Substitutions in a nanobody against a PepSY domain protein

The target is a PepSY domain-containing protein from Gammaproteobacteria.

Target sequence: MRKLLLVALAMCSATAFAGPECTTADKSEWLDQAKFQEQLKEQGYEIKVFKVTDGNCYEIYGWNSDKKKVEIYFNPVTGAPVKEEIED

Starting nanobody: EVQLVESGGGLVQAGGSLRLFCAASGFAFKDAPTAWLRQAPGKRREWVAYISISGLKLYADSVRDRFTISRDNAKNTVSLQMNSLKPEDTAIYFCAAHRSGTIDNPPAESSYSHWGQGTQVTVSS

Computed backbone of the complex, before any changes:
Amino acid sequence: MRKLLLVALAMCSATAFAGPECTTADKSEWLDQAKFQEQLKEQGYEIKVFKVTDGNCYEIYGWNSDKKKVEIYFNPVTGAPVKEEIED
Amino acid sequence: EVQLVESGGGLVQAGGSLRLFCAASGFAFKDAPTAWLRQAPGKRREWVAYISISGLKLYADSVRDRFTISRDNAKNTVSLQMNSLKPEDTAIYFCAAHRSGTIDNPPAESSYSHWGQGTQVTVSS
Repeated sequence: MRKLLLVALAMCSATAFAGPECTTADKSEWLDQAKFQEQLKEQGYEIKVFKVTDGNCYEIYGWNSDKKKVEIYFNPVTGAPVKEEIED
Repeated sequence: EVQLVESGGGLVQAGGSLRLFCAASGFAFKDAPTAWLRQAPGKRREWVAYISISGLKLYADSVRDRFTISRDNAKNTVSLQMNSLKPEDTAIYFCAAHRSGTIDNPPAESSYSHWGQGTQVTVSS
């Protein structure tokens, strides 16, 4: 007799995003993805993974020109890094 | 104590080159994004170049292709190579850094927590 509830709940996990928020601008204002990636490669970055995040960032995993592993979130409107992590 | 000390400024003729240096001490330089900004007489200070902790370089449109920012973590220095100088490049040049982490708006001077006293660059025609 208790159906309970299943109502419920809530599986709404309170998912905490791990990533940053980069912009609220419409995607029409964002830099072209292919040109942005080429600009990074011209500076010696190697891109293993490229993503568009739920926080409206361009995110890369790859290596910088010193061959260190990086994870970088960029503002897709300006191309500026919002968050960077570098492995030693 | 945190210090940023610029050097290398001077007088140079248009079309010439100059290299500025910024020596950093008192903080974990390798973890600090760094920039050059400049202030011409009668104008607001403007951003010139930025280098992130991973080595990403960004430039203002007015200096792109003529200026190169570099960092040397072993020497705790940032430098700005300035080629093809124009009279419009005449300004006091400032080195600036944010103490750790990431800057989400490199062109804004409010992004930087530490500043040098500046070095004068004068380009004569």

The target's site includes helix residues Q39, L40 and Q43, loop residues Y45, N64, A80 and P81, and strand residues I72, F74 and V82 through I86. The binder meets it with its CDR2 and CDR3 loops. Numbering is sequential along each chain and follows no antibody scheme.

All structures and outcomes here are computed predictions, not measurements. Each mutant is made from the best design so far and compared with it, and only improvements carry forward.

Problem: Does S54I in CDR2 weaken or strengthen the predicted grip?

Solution: It weakens it greatly. Binder S54 hydrogen-bonds to target Y45, N64 and E84, partly through backbone atoms, and rests against I86. With isoleucine, the binder has no reliable placement. This spot probably needs a small polar side chain, and isoleucine adds bulk while removing the hydroxyl.

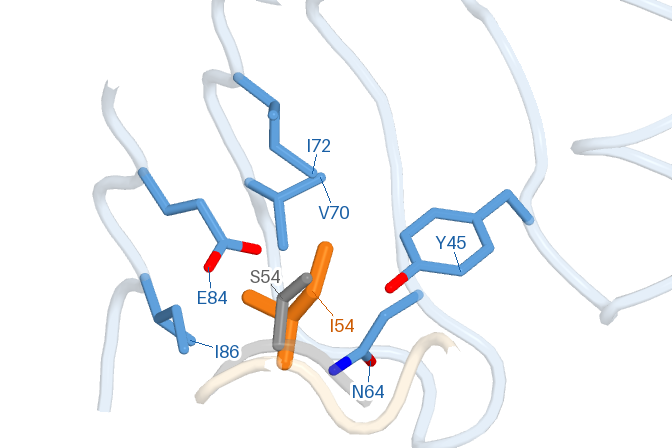
S54I is overlaid on the earlier pose, old side chain gray and new orange, with target Y45, N64, E84 and I86 in blue. Throughout, dashed lines are the polar contacts of just the one model drawn; the text counts only contacts that most of the models share.

Problem: Up, down or flat: where does I53P/G55A/T102K send predicted binding?

Solution: Far down. Binder I53 has a backbone hydrogen bond with target E84, G55 grazes target Q43 and Y45, and T102 in CDR3 lies along target P81 to K83. No convincing complex remains. Proline lacks a backbone NH and may disrupt the bonding, but any of the three could be responsible.

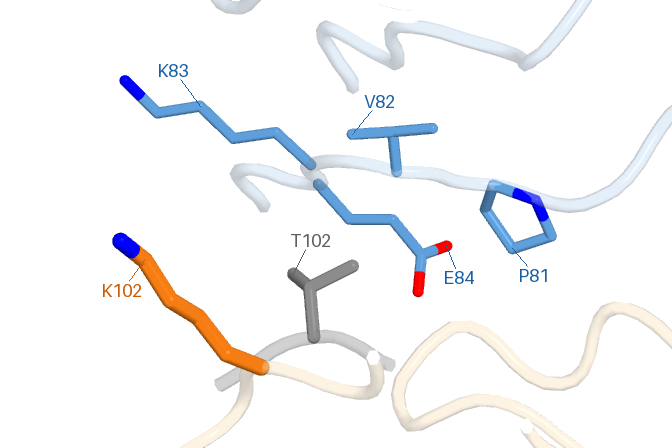
T102K is overlaid on the earlier pose beside target P81 to E84.

Problem: Where does K57P/R99E/S113D stand against the best design so far in modelled binding?

Solution: Far behind. Binder K57 has a backbone hydrogen bond with target Q43, while R99 and S113 in CDR3 make no lasting contact. The mutant's placement is uncertain. Proline may distort CDR2, or the added negative charge may suit the site's glutamates poorly.

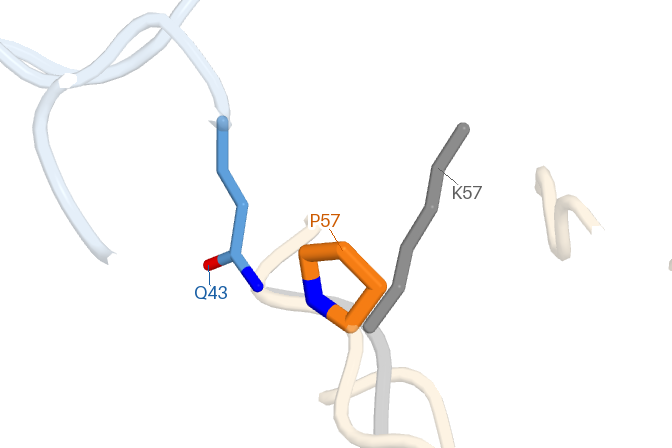
K57P is shown with target Q43.

Problem: Does S52Q/S54N help or harm predicted binding?

Solution: It harms it severely. Both binder serines hydrogen-bond to target E84, and the mutant finds no dependable fit. Amides can also donate hydrogen bonds, so their extra length may be the trouble.

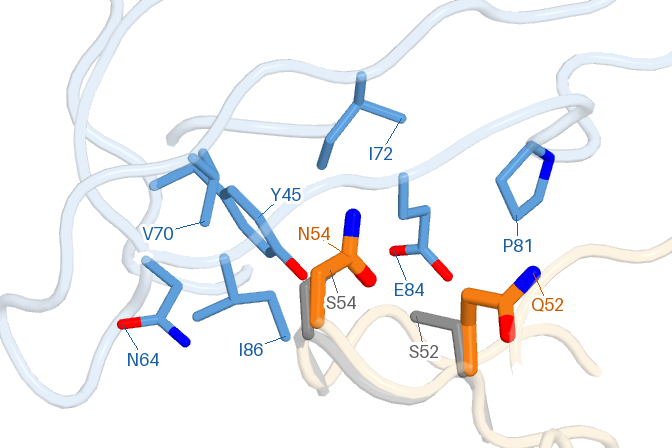
S52Q/S54N is overlaid on the earlier pose near target Y45, N64 and E84.

Problem: Does G101N in CDR3 loosen or tighten the modelled grip?

Solution: It tightens it, and is carried forward. Glycine makes no steady contact, whereas asparagine brushes target E84. So light a touch hardly explains the gain, though replacing flexible glycine may also steady the loop.

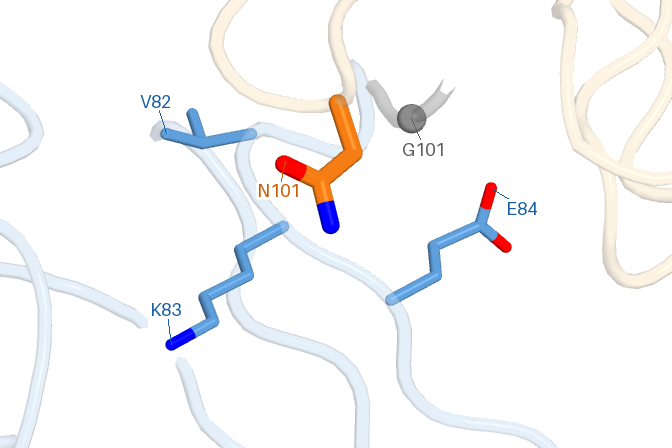
G101N is shown with target V82, K83 and E84.

Problem: Is predicted binding up, down or flat with L56I in CDR2?

Solution: Flat, so leucine stays. Both side chains nestle against target Y45, F74 and P81, with a backbone hydrogen bond to Y45. Isoleucine also reaches target I72, while binder G55 gains a backbone bond to target Y45 and binder S54 stops packing against it. These similar hydrophobic residues appear interchangeable here.

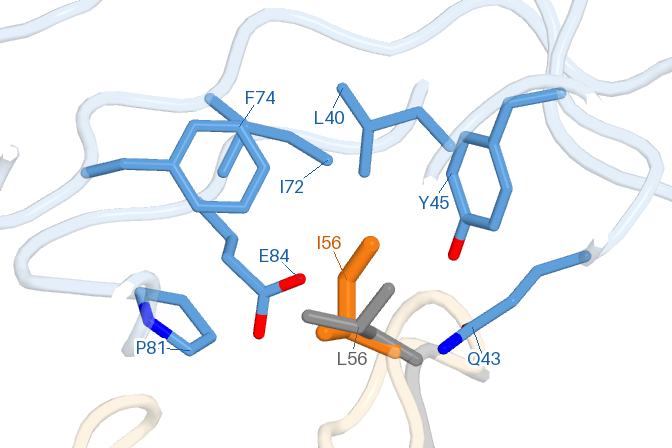
L56I is shown with target Y45, I72, F74 and P81.

Problem: How does S54K/N101V/T102M rank in computed binding?

Solution: Far behind. It replaces binder S54, with its hydrogen bonds to target Y45, N64 and E84, and two CDR3 residues that only skim target E84 and V82. No trustworthy arrangement emerges. Losing the serine is a plausible cause, given S54I, but is not isolated here.

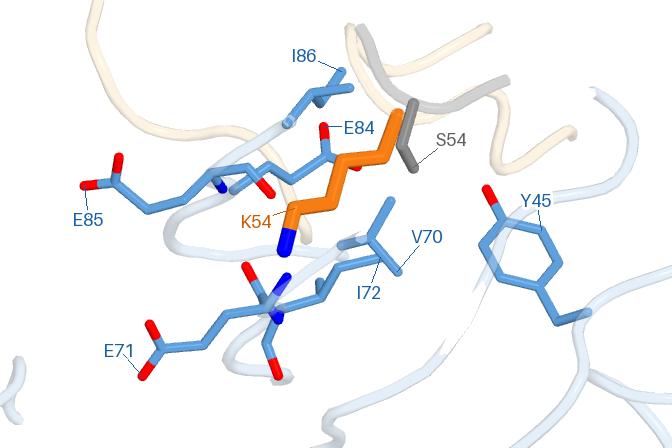
S54K is overlaid on the earlier pose among target Y45, I72, E84 and I86.

Problem: Is S52R/K57Y expected to help or harm binding?

Solution: To harm it greatly. Beforehand, binder S52 hydrogen-bonds to target E84 and binder K57 has a backbone bond with target Q43; afterwards, the binder cannot be placed with confidence. Arginine could pair with glutamate, but may be too long for the serine's space.

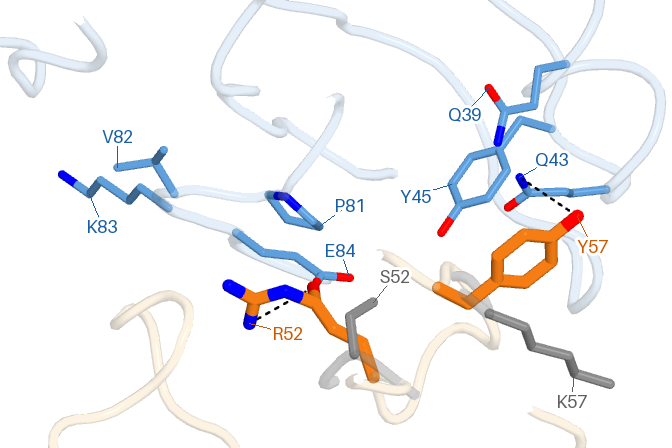
S52R/K57Y is shown with target Q43, Y45, P81 and E84.

Problem: Does I53H/G55V weaken or strengthen the computed hold?

Solution: It weakens it sharply. Binder I53 leans on target E84 and I86, and G55 sits at the edge of target Q43 and Y45. The mutant has no settled pose. Glycine allows backbone angles that valine resists, which may matter, though histidine could contribute too.

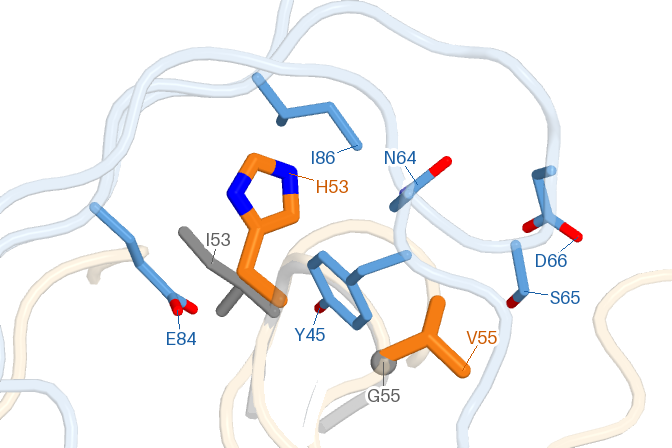
I53H/G55V is shown with target Y45, D66, E84 and I86.

Problem: Up, down or flat: what does S52T do to predicted binding?

Solution: Down. Threonine keeps the hydrogen bond to target E84 and adds packing against E84 and P81. Binder L58 and I103 gain contacts too, but binder S54 loses touch with target I86. The extra methyl may shift the loop, so added contact need not mean a better fit.

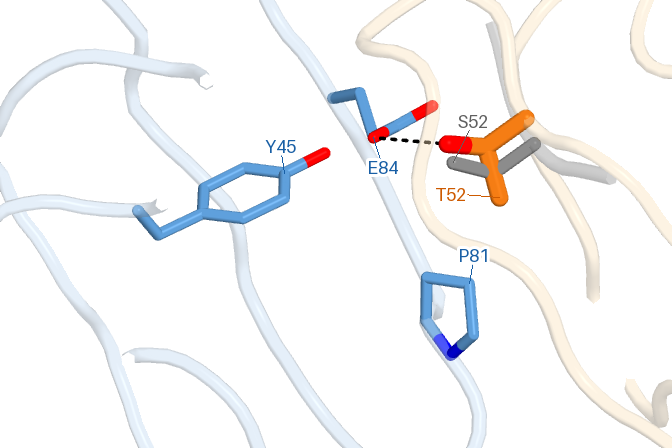
S52T is shown with target Y45, P81 and E84.

Problem: Where does L56F/K57R/P106V stand in modelled binding?

Solution: Ahead, and all three carry forward. Binder F56 keeps leucine's contacts and extends to target L40 and Q43. Binder R57 retains the backbone bond with Q43, while V106 in CDR3 meets target A80 more lightly than proline does. The aromatic ring may fill this largely hydrophobic patch better, but no mutant tests it alone.

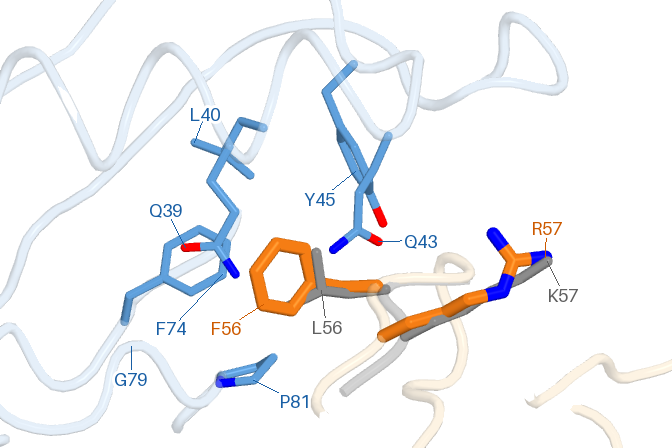
L56F/K57R is shown with target L40, Q43, Y45, F74 and P81.

Problem: Does T102H help or harm predicted binding?

Solution: Neither, really, so threonine stays. Histidine preserves the packing on target V82 and the hydrogen bond to its backbone, but gives up K83. Binder S52 picks up contact with target P81, and binder S54 a backbone bond with target E84, perhaps offsetting the loss.

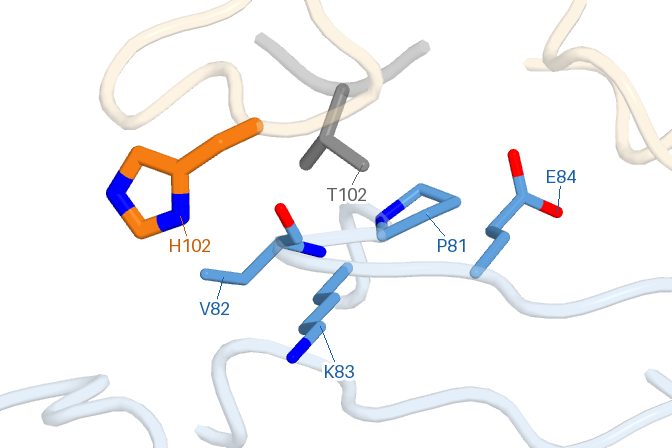
T102H is shown with target P81 to E84.

Problem: Does I53R/G55I/R57L loosen or tighten the predicted grip?

Solution: It loosens it greatly. Binder positions 53 and 57 keep their backbone bonds with target E84 and Q43, and I55 now reaches target D66. Binder S54 trades packing on target Y45 for I72 and gains a backbone bond with E84, while binder N101 loses its hydrogen bond to E84's backbone. Bulk at 55 may unsettle its neighbours, but the contacts do not explain so large a drop.

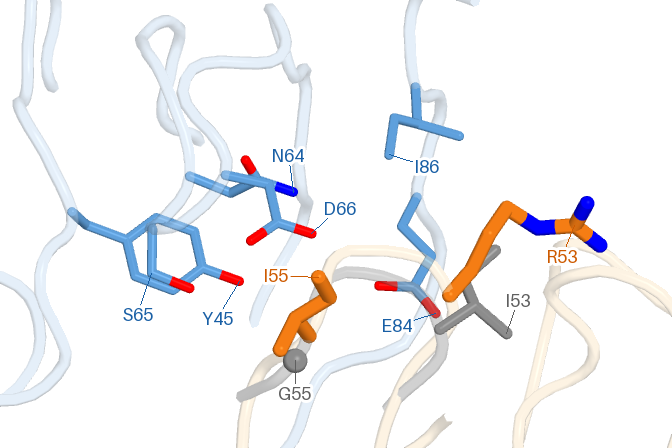
I53R/G55I is shown with target Y45, D66, E84 and I86.

Problem: Is computed binding up, down or flat with I53L/R57K?

Solution: Up, and both are kept. Binder L53 holds on to target E84 but leaves I86, and the restored K57 keeps the backbone bond with target Q43. Binder S54 and N101 gain backbone hydrogen bonds with E84, and binder S52 settles against target P81. Better seating along the strand may explain the gain, though neither substitution can be credited alone.

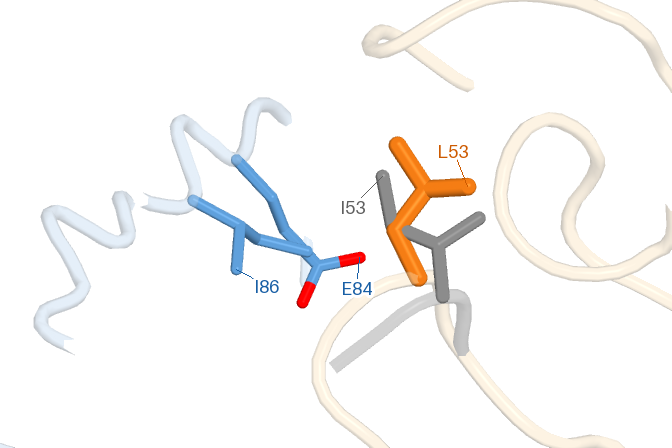
I53L is shown with target E84 and I86.

Problem: Where does Y50H/S54N/L58V rank in predicted binding?

Solution: Far behind. Binder Y50 and L58 cover target P81 and A80, while S54 bonds to target Y45, N64 and E84. The mutant docks in no reliable way. Smaller residues may thin the packing while asparagine disturbs the serine's network.

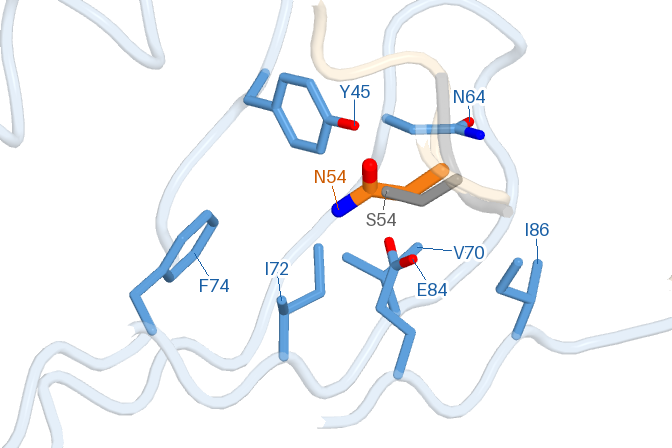
S54N is overlaid on the earlier pose near target Y45, N64, E84 and I86.

Problem: Does S52A/G55K help or harm modelled binding?

Solution: It harms it badly. Binder A52 still touches target P81 but has no hydroxyl to bond with E84. Binder K55 forms a salt bridge with target D66, and binder N101 loses a hydrogen bond to target E85. The new charge pair apparently cannot make up for the lost bonds or the lost glycine.

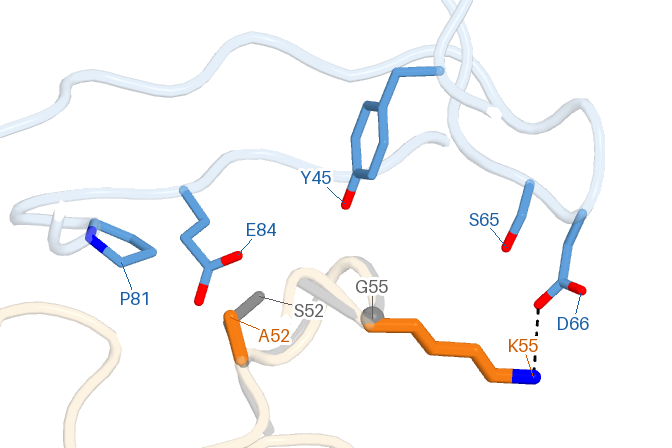
S52A/G55K is shown with target D66, P81 and E84.

The best design overall carries I53L/L56F/G101N/P106V. It has a confidently modelled interface and is predicted to bind far better than the start.

Final sequence: EVQLVESGGGLVQAGGSLRLFCAASGFAFKDAPTAWLRQAPGKRREWVAYISLSGFKLYADSVRDRFTISRDNAKNTVSLQMNSLKPEDTAIYFCAAHRSNTIDNVPAESSYSHWGQGTQVTVSS

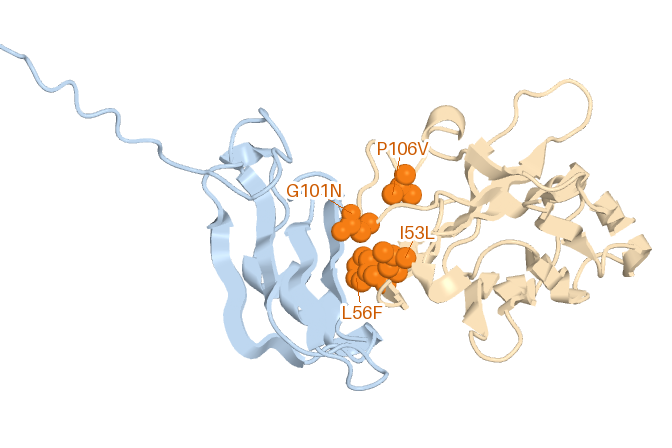
The final complex shows the target in pale blue and the binder in pale orange, with side chains that differ from the start as orange spheres.

The predictions favor a binder whose CDR2 carries most of the interface. They prefer small hydroxyl-bearing serines at 52 and 54 for target E84, and a hydrophobic residue at 56 against target Y45, F74 and P81. Phenylalanine there and leucine at 53 belong to the best combination, with binder Y50 and L58 covering target P81 and A80. Position 57 works through a backbone bond and accepts lysine or arginine. In CDR3, asparagine is favored over glycine at 101, where it ends up bonding to target E84 and E85, while binder I103 pairs with the backbone of target V82 and position 102 accepts threonine or histidine.

The predictions argue against replacing either serine, even with threonine at 52. Replacing binder G55 or putting proline at 53 or 57 also looks best avoided, though that evidence comes only from combined substitutions.